Side-chain changes in a minibinder against formate hydrogenlyase subunit 6

The target was bacterial formate hydrogenlyase subunit 6/NADH:ubiquinone oxidoreductase subunit I, possibly a single domain of it.

Target sequence: MYHRIEENCIGCGACMRACPVEAISGNKKELHRIDGKLCIDCGSCGRVCPAAAVRGPDNRIVARLKKSEWLKPRILEDKCLACENCVAACPTGALIMKDDSLPLQQNCAVLFYHEKCVSCNWCFKNCQFDAISMEVFSENN

Starting binder sequence: NPSVSRFMARNMVFFRRALGENEDAESIIAEMREEIPKFKMREKKREALFRIVDEMEEELKENQ

All structures and binding changes here were computed predictions, not measurements.

In trial 1, the Arg6Val variant of the binder lost predicted affinity against its parent, the best design so far and here the starting sequence. Arg6, in the binder's first helix, had hydrogen-bonded to the backbone of target Pro20 and rested against target Val21. Valine is short and lacks a side-chain donor, which may explain the loss, but the variant could not be placed reliably on the target.

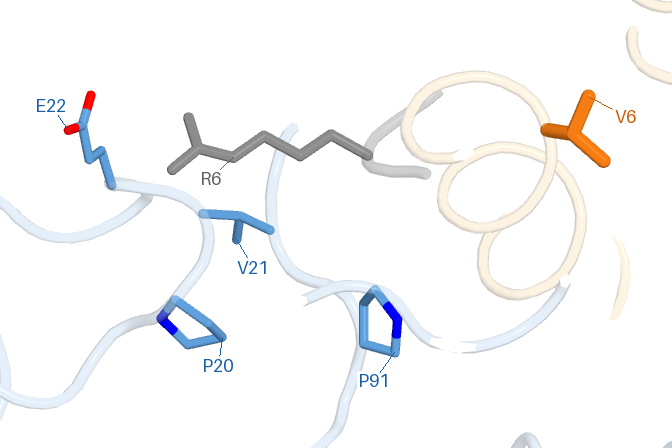
Arg6Val overlaid on the parent's pose near target Pro20, Val21 and Glu22, with the old side chain gray, the new one orange and target residues blue. Throughout, dashed lines are the polar contacts of just the one model drawn; only those that persist from model to model count as bonds in the text.

In trial 2, the Arg17Lys variant's modelled affinity declined relative to the parent. Arg17, also in the first helix, had touched target Tyr2, hydrogen-bonded to the Gly36 backbone and formed a salt bridge with Asp41. The variant's pose was uncertain. Since lysine keeps the charge, arginine's reach and its broad, multi-donor guanidinium group probably mattered.

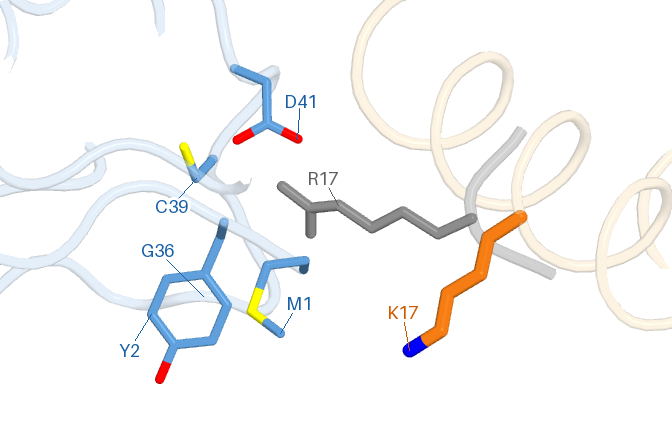
Arg17Lys with target Tyr2, Gly36 and Asp41.

In trial 3, Arg6Ala, Arg10His, Arg17Ile and Ala48Lys together seemed to hurt predicted binding. They removed the arginines that bonded to the target backbone at Pro20, Val21 and Gly36, and put a long side chain where the third helix met target Glu84. No dependable pose emerged, and the blame could not be divided.

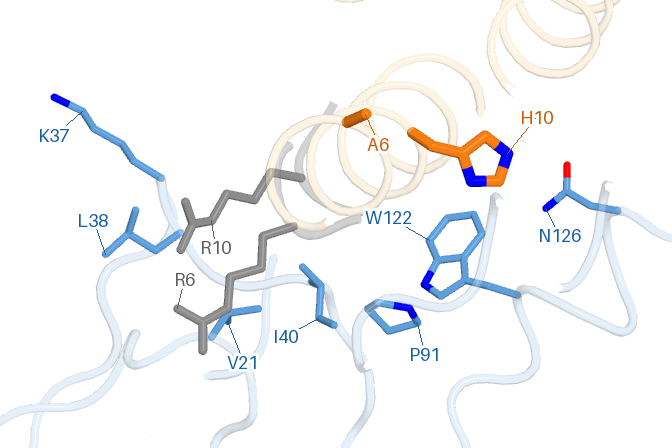
Arg10His and Arg6Ala overlaid on the parent's pose near target Val21, Leu38 and Ile40.

In trial 4, the Phe14Met and Lys44Tyr variant lost computed affinity. Binder Phe14 had lain against target Lys37, and Lys44, in the third helix, against target Glu84. Removing a positive charge beside that glutamate may have been costly, though the pose was unresolved and neither change was tested alone.

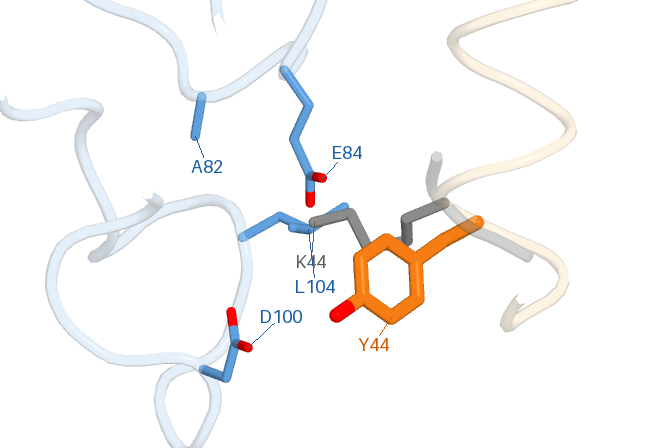
Lys44Tyr with target Glu84, Asp100 and Leu104.

In trial 5, the predicted affinity of the Arg6Ala and Met8Leu variant fell below the parent's. Binder Met8 had only grazed target Ala88, so losing Arg6's bond to the target backbone was the likelier cause. Without a trustworthy pose, that remained an inference.

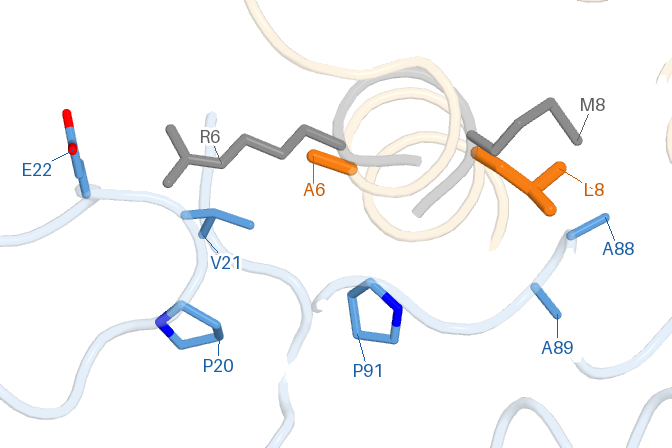
Arg6Ala and Met8Leu with target Pro20, Val21 and Ala88.

In trial 6, the Met12Gln change seemed to do little to predicted binding, and the parent stayed. Glutamine kept this first-helix position against target Trp122, while its amide added a hydrogen bond to target Asn126. A polar side chain of similar length fitted, but the extra bond brought no clear benefit.

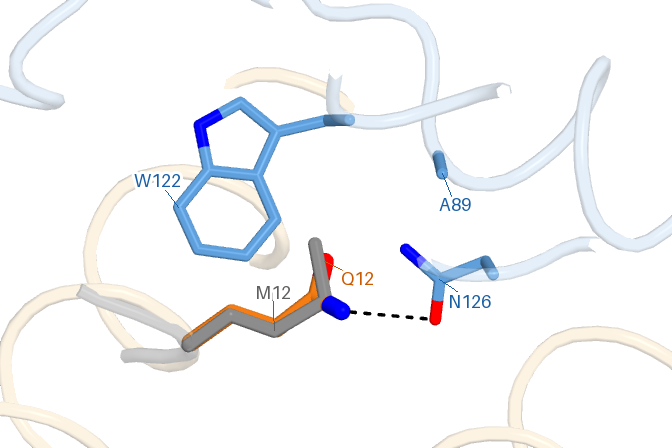
Met12Gln with target Trp122 and Asn126.

In trial 7, the Arg42Thr and Arg51His variant lost modelled affinity. Arg42, in a binder loop, had formed a salt bridge with target Glu84. Arg51, in the third helix, had hydrogen-bonded to target Asn85 and the Cys83 backbone. The shorter replacements probably could not reach these partners, although their placement was uncertain.

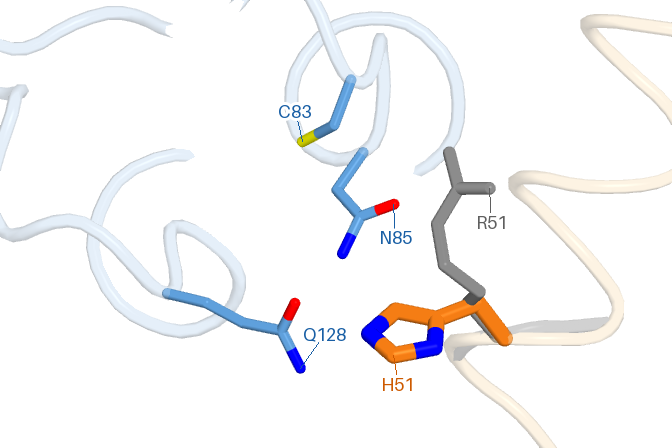
Arg51His overlaid on the parent's pose near target Cys83, Asn85 and Gln128.

In trial 8, the Arg6Asn and Lys45Arg variant's computed affinity declined relative to the parent. Binder Lys45 had only brushed target Glu84 and Ala88, and its replacement kept the charge. The pose was again doubtful. Asparagine can donate hydrogen bonds, so if position 6 was responsible, it likely needed length or charge as well.

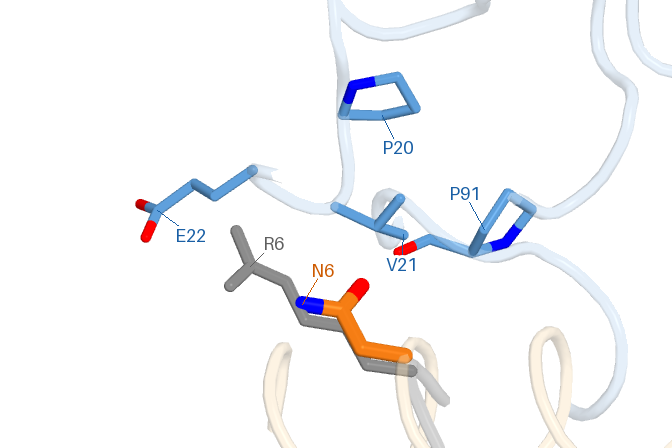
Arg6Asn with target Pro20, Val21 and Glu22.

In trial 9, the Glu21Phe change seemed to hurt predicted binding. Binder Glu21, at the end of the first helix, had made only glancing contact with target Met1. That contact did not explain the loss, and the variant gave no reliable pose to inspect.

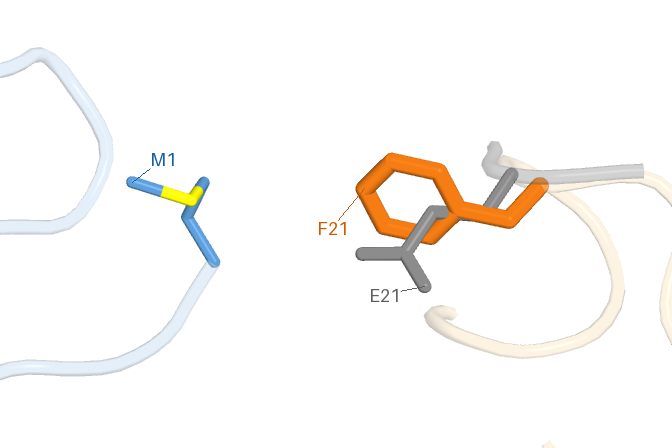
Glu21Phe with target Met1.

In trial 10, the Phe14Trp variant roughly kept its predicted affinity and was not carried forward. Where phenylalanine had leaned on target Lys37, tryptophan, with its ring NH, hydrogen-bonded to that residue's backbone. Binder Arg10 meanwhile lost its bond to the target Val21 backbone, so the two effects may have cancelled.

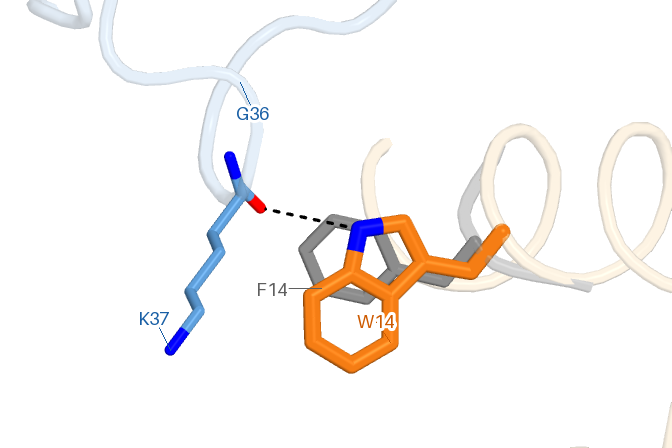
Phe14Trp with target Gly36 and Lys37.

In trial 11, the Val13Ala variant's modelled affinity improved over the parent, which it replaced. Valine, in the middle of the first helix, had touched target Ile40 and Trp122, whereas alanine touched only Ile40. Binder Arg17 gained a hydrogen bond to the target Cys39 backbone, while binder Ser5 lost one to the Cys90 backbone. The smaller, helix-favoring side chain perhaps let this stretch settle more snugly.

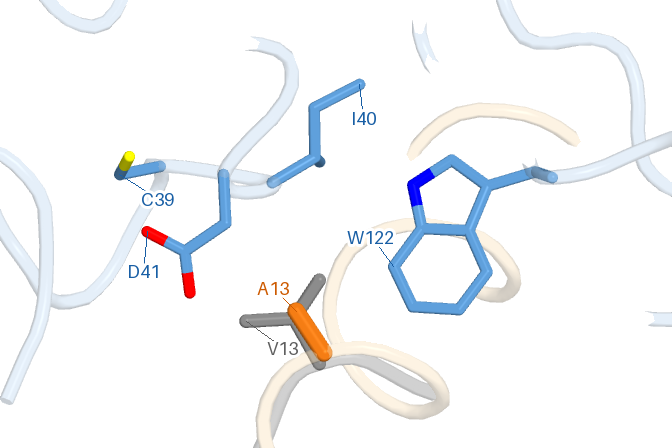
Val13Ala with target Cys39, Ile40 and Trp122.

In trial 12, Arg6Ala, Arg10Ala, Met12Phe and Ala13Leu together seemed to hurt predicted binding badly. In the parent, Arg6 had a salt bridge with target Glu22 and Arg10 lay against target Leu38. The variant removed both arginines and added bulk near target Ile40 and Trp122. Lost contacts and crowding were both plausible causes, but no convincing pose was found.

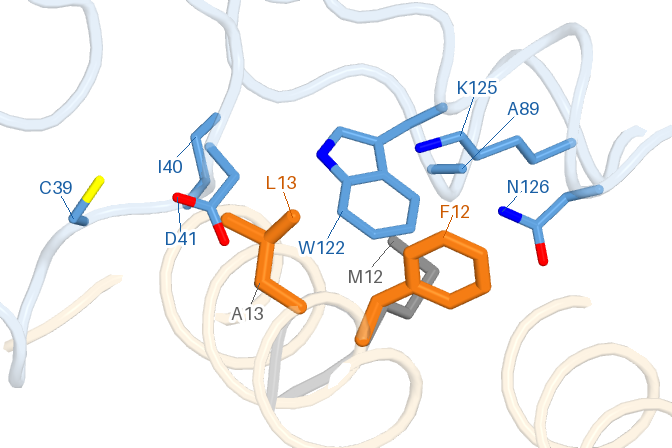
Met12Phe and Ala13Leu overlaid on the parent's pose near target Ile40, Ala89 and Trp122.

In trial 13, the variant carrying Met12Gln, Asn22Gly, Lys44Arg and Leu49Ser gained greatly in computed affinity and became the parent. Gln12 again touched target Trp122 and bonded to Asn126. Lys44 had only skimmed target Glu84, but Arg44 hydrogen-bonded to the target Ala82 backbone and lay against Leu104. Ser49 largely gave up leucine's contact with target Ala88, which binder Lys45 now met. Binder loop position 22 had no lasting target contact before or after.

Elsewhere, binder Ser5 regained its bond to target Cys90, and binder Ile52 lost contact with target Ala89. Arg44 offered an attractive explanation, since Met12Gln alone had been neutral in an earlier parent, but the credit belonged to the set.

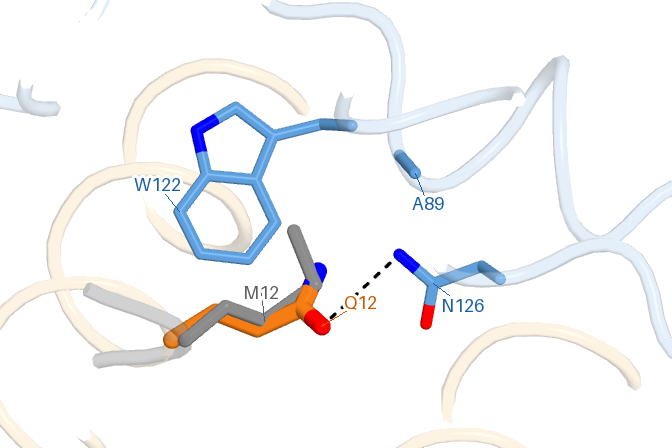
Met12Gln with target Ala89, Trp122 and Asn126.

In trial 14, the predicted affinity of the Ser5Ala, Arg6Lys, Arg44Leu and Arg51Ile variant dropped far below the parent's. The original side chains had hydrogen-bonded to the target backbone at Cys90, Pro20, Ala82 and Cys83, respectively. Of the replacements, only lysine had a side-chain donor. Losing those bonds together was a likely cause, though the pose was unreliable.

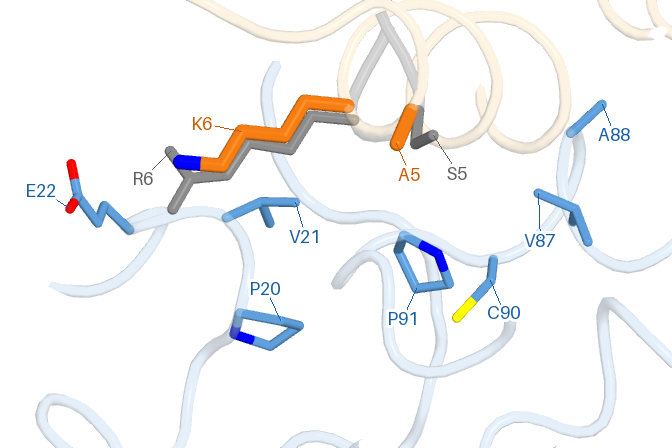
Arg6Lys and Ser5Ala with target Pro20, Glu22 and Cys90.

In trial 15, the Glu55Gln change seemed to make little difference to modelled binding and was not kept. This third-helix position stayed against target Gln128 but no longer hydrogen-bonded to it. Apparently neither that bond nor the negative charge was essential.

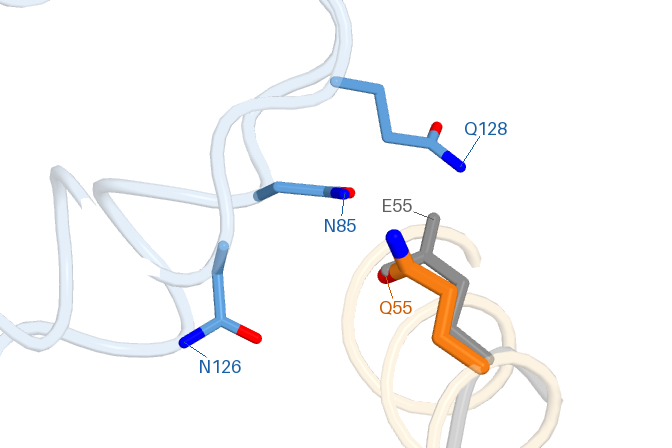
Glu55Gln with target Asn85 and Gln128.

In trial 16, the Ser5Asn and Phe14Leu variant gained predicted affinity and became the parent. Asn5 stayed against target Pro91 but lacked serine's bond to the Cys90 backbone. Phe14 had no persistent contact in the outgoing parent, whereas Leu14 met target Lys37, whose long aliphatic stem suits a hydrophobic neighbor. However, binder Arg42 lost a salt bridge with target Asp100, and binder Arg16 came near the like-charged target Lys125. These mixed contacts did not clearly explain the gain.

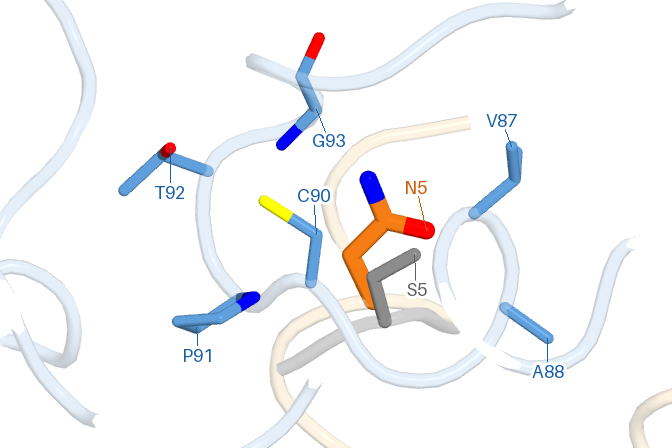
Ser5Asn with target Cys90, Pro91 and Thr92.

In trial 17, the computed affinity of the Asn5His, Ala9Leu, Arg44Asn and Arg51Thr variant declined sharply relative to the parent. Binder Ala9 had nestled against target Ile40 and Pro91, where leucine may have been too large, and Asn5 had also touched Pro91. Arg44, by now salt-bridged to target Glu84, was removed along with Arg51 and its hydrogen bonds. The uncertain pose left these causes unseparated.

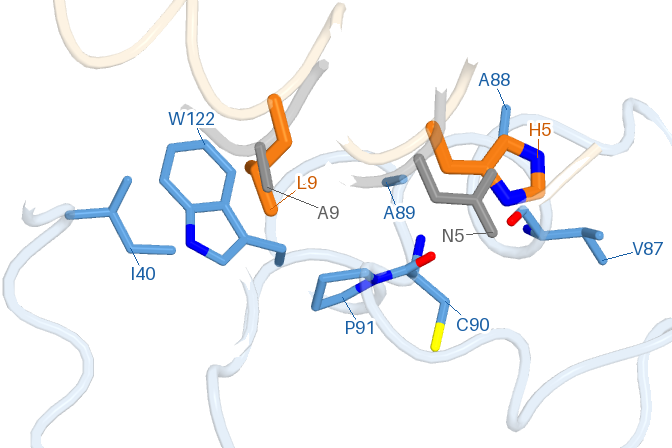
Ala9Leu and Asn5His with target Ile40, Cys90 and Pro91.

In trial 18, Arg44Tyr and Glu55Tyr together seemed to hurt predicted binding severely. Tyr44 touched target Glu84, but arginine's salt bridge and its contact with target Leu104 were gone. Tyr55 touched target Gln128 without glutamate's hydrogen bonds to it and to Asn85. Binder Arg42 also switched its salt bridge from target Glu84 to Asp100. The rings thus kept contact but lost polar pairing, and leaving Glu84 without its salt bridges may have been especially costly.

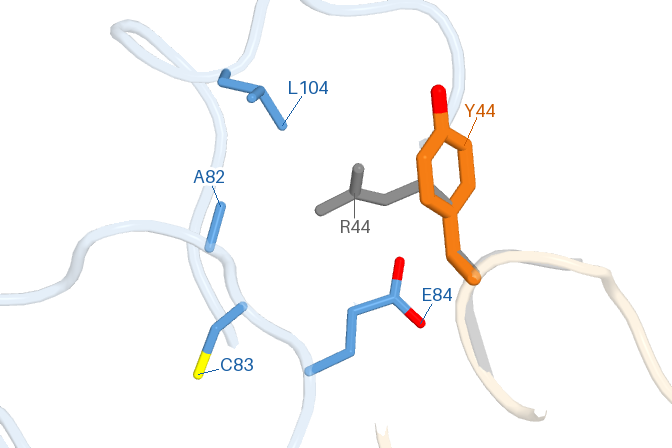
Arg44Tyr with target Ala82, Glu84 and Leu104.

In trial 19, the Asn5Arg and Arg42Tyr variant lost modelled affinity. Arg5 spread beyond target Pro91 to Cys90, Thr92 and Gly93, but Tyr42 gave up the salt bridge with target Glu84 and found no stable partner. Binder Ala9 lost contact with target Pro91, and binder Leu14 with target Lys37. Broader contact at one position apparently did not offset these losses.

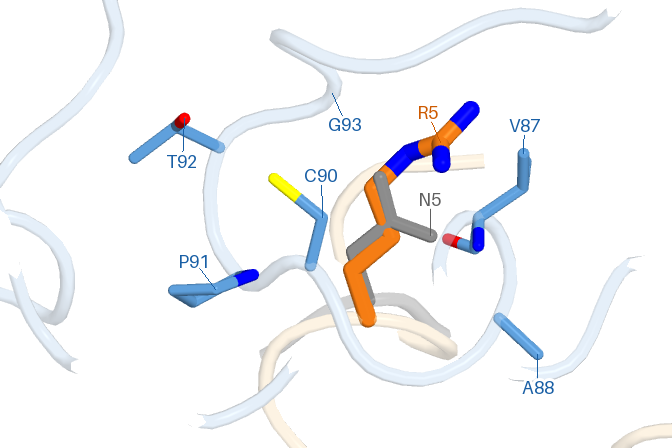
Asn5Arg with target Cys90, Pro91, Thr92 and Gly93.

The best design overall came from trial 16. It carried Ser5Asn, Met12Gln, Val13Ala, Phe14Leu, Asn22Gly, Lys44Arg and Leu49Ser, had a confidently modelled interface, and was predicted to bind far better than the start.

Final binder sequence: NPSVNRFMARNQALFRRALGEGEDAESIIAEMREEIPKFKMRERKREASFRIVDEMEEELKENQ

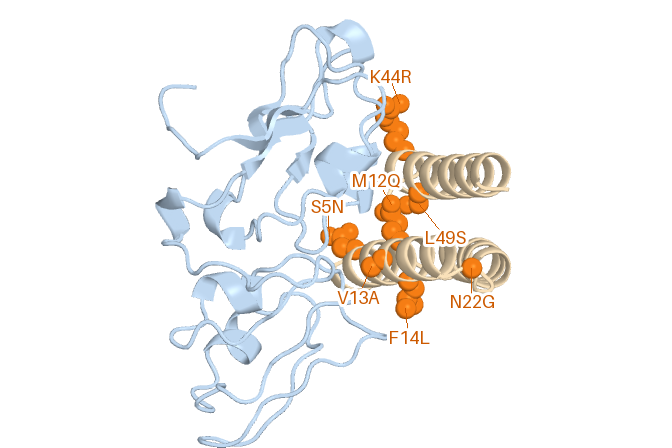
The final complex, with the target pale blue, the binder pale orange and side chains differing from the start as orange spheres.

Along the binder's first helix, the predictions favored long, hydrogen-bonding arginines with small residues between them. Arg6 and Arg10 belonged by the target's Pro20, Val21 and Leu38, and Arg17 by its Gly36, Cys39 and Asp41. Single changes supported Arg6 and Arg17, where even lysine fell short. Alanine suited positions 9 and 13 against target Ile40, with direct evidence only at 13. Position 12 accepted methionine or glutamine beside target Trp122, and the best design had Asn5 by target Pro91 and Leu14 by target Lys37.

In the binder's third helix and the preceding loop, the predictions favored Arg42 and Arg44 around target Glu84, and Arg51 bonding to target Cys83 and Asn85, although all were judged in combinations. Binder Ile52 supplied hydrophobic contact at target Ala88 and Ala89, and position 55 tolerated glutamate or glutamine beside target Gln128. The predictions disfavored shortening the interface arginines, phenylalanine at binder position 21, and combinations that put bulk at 9 or 13 or traded salt bridges for aromatic rings.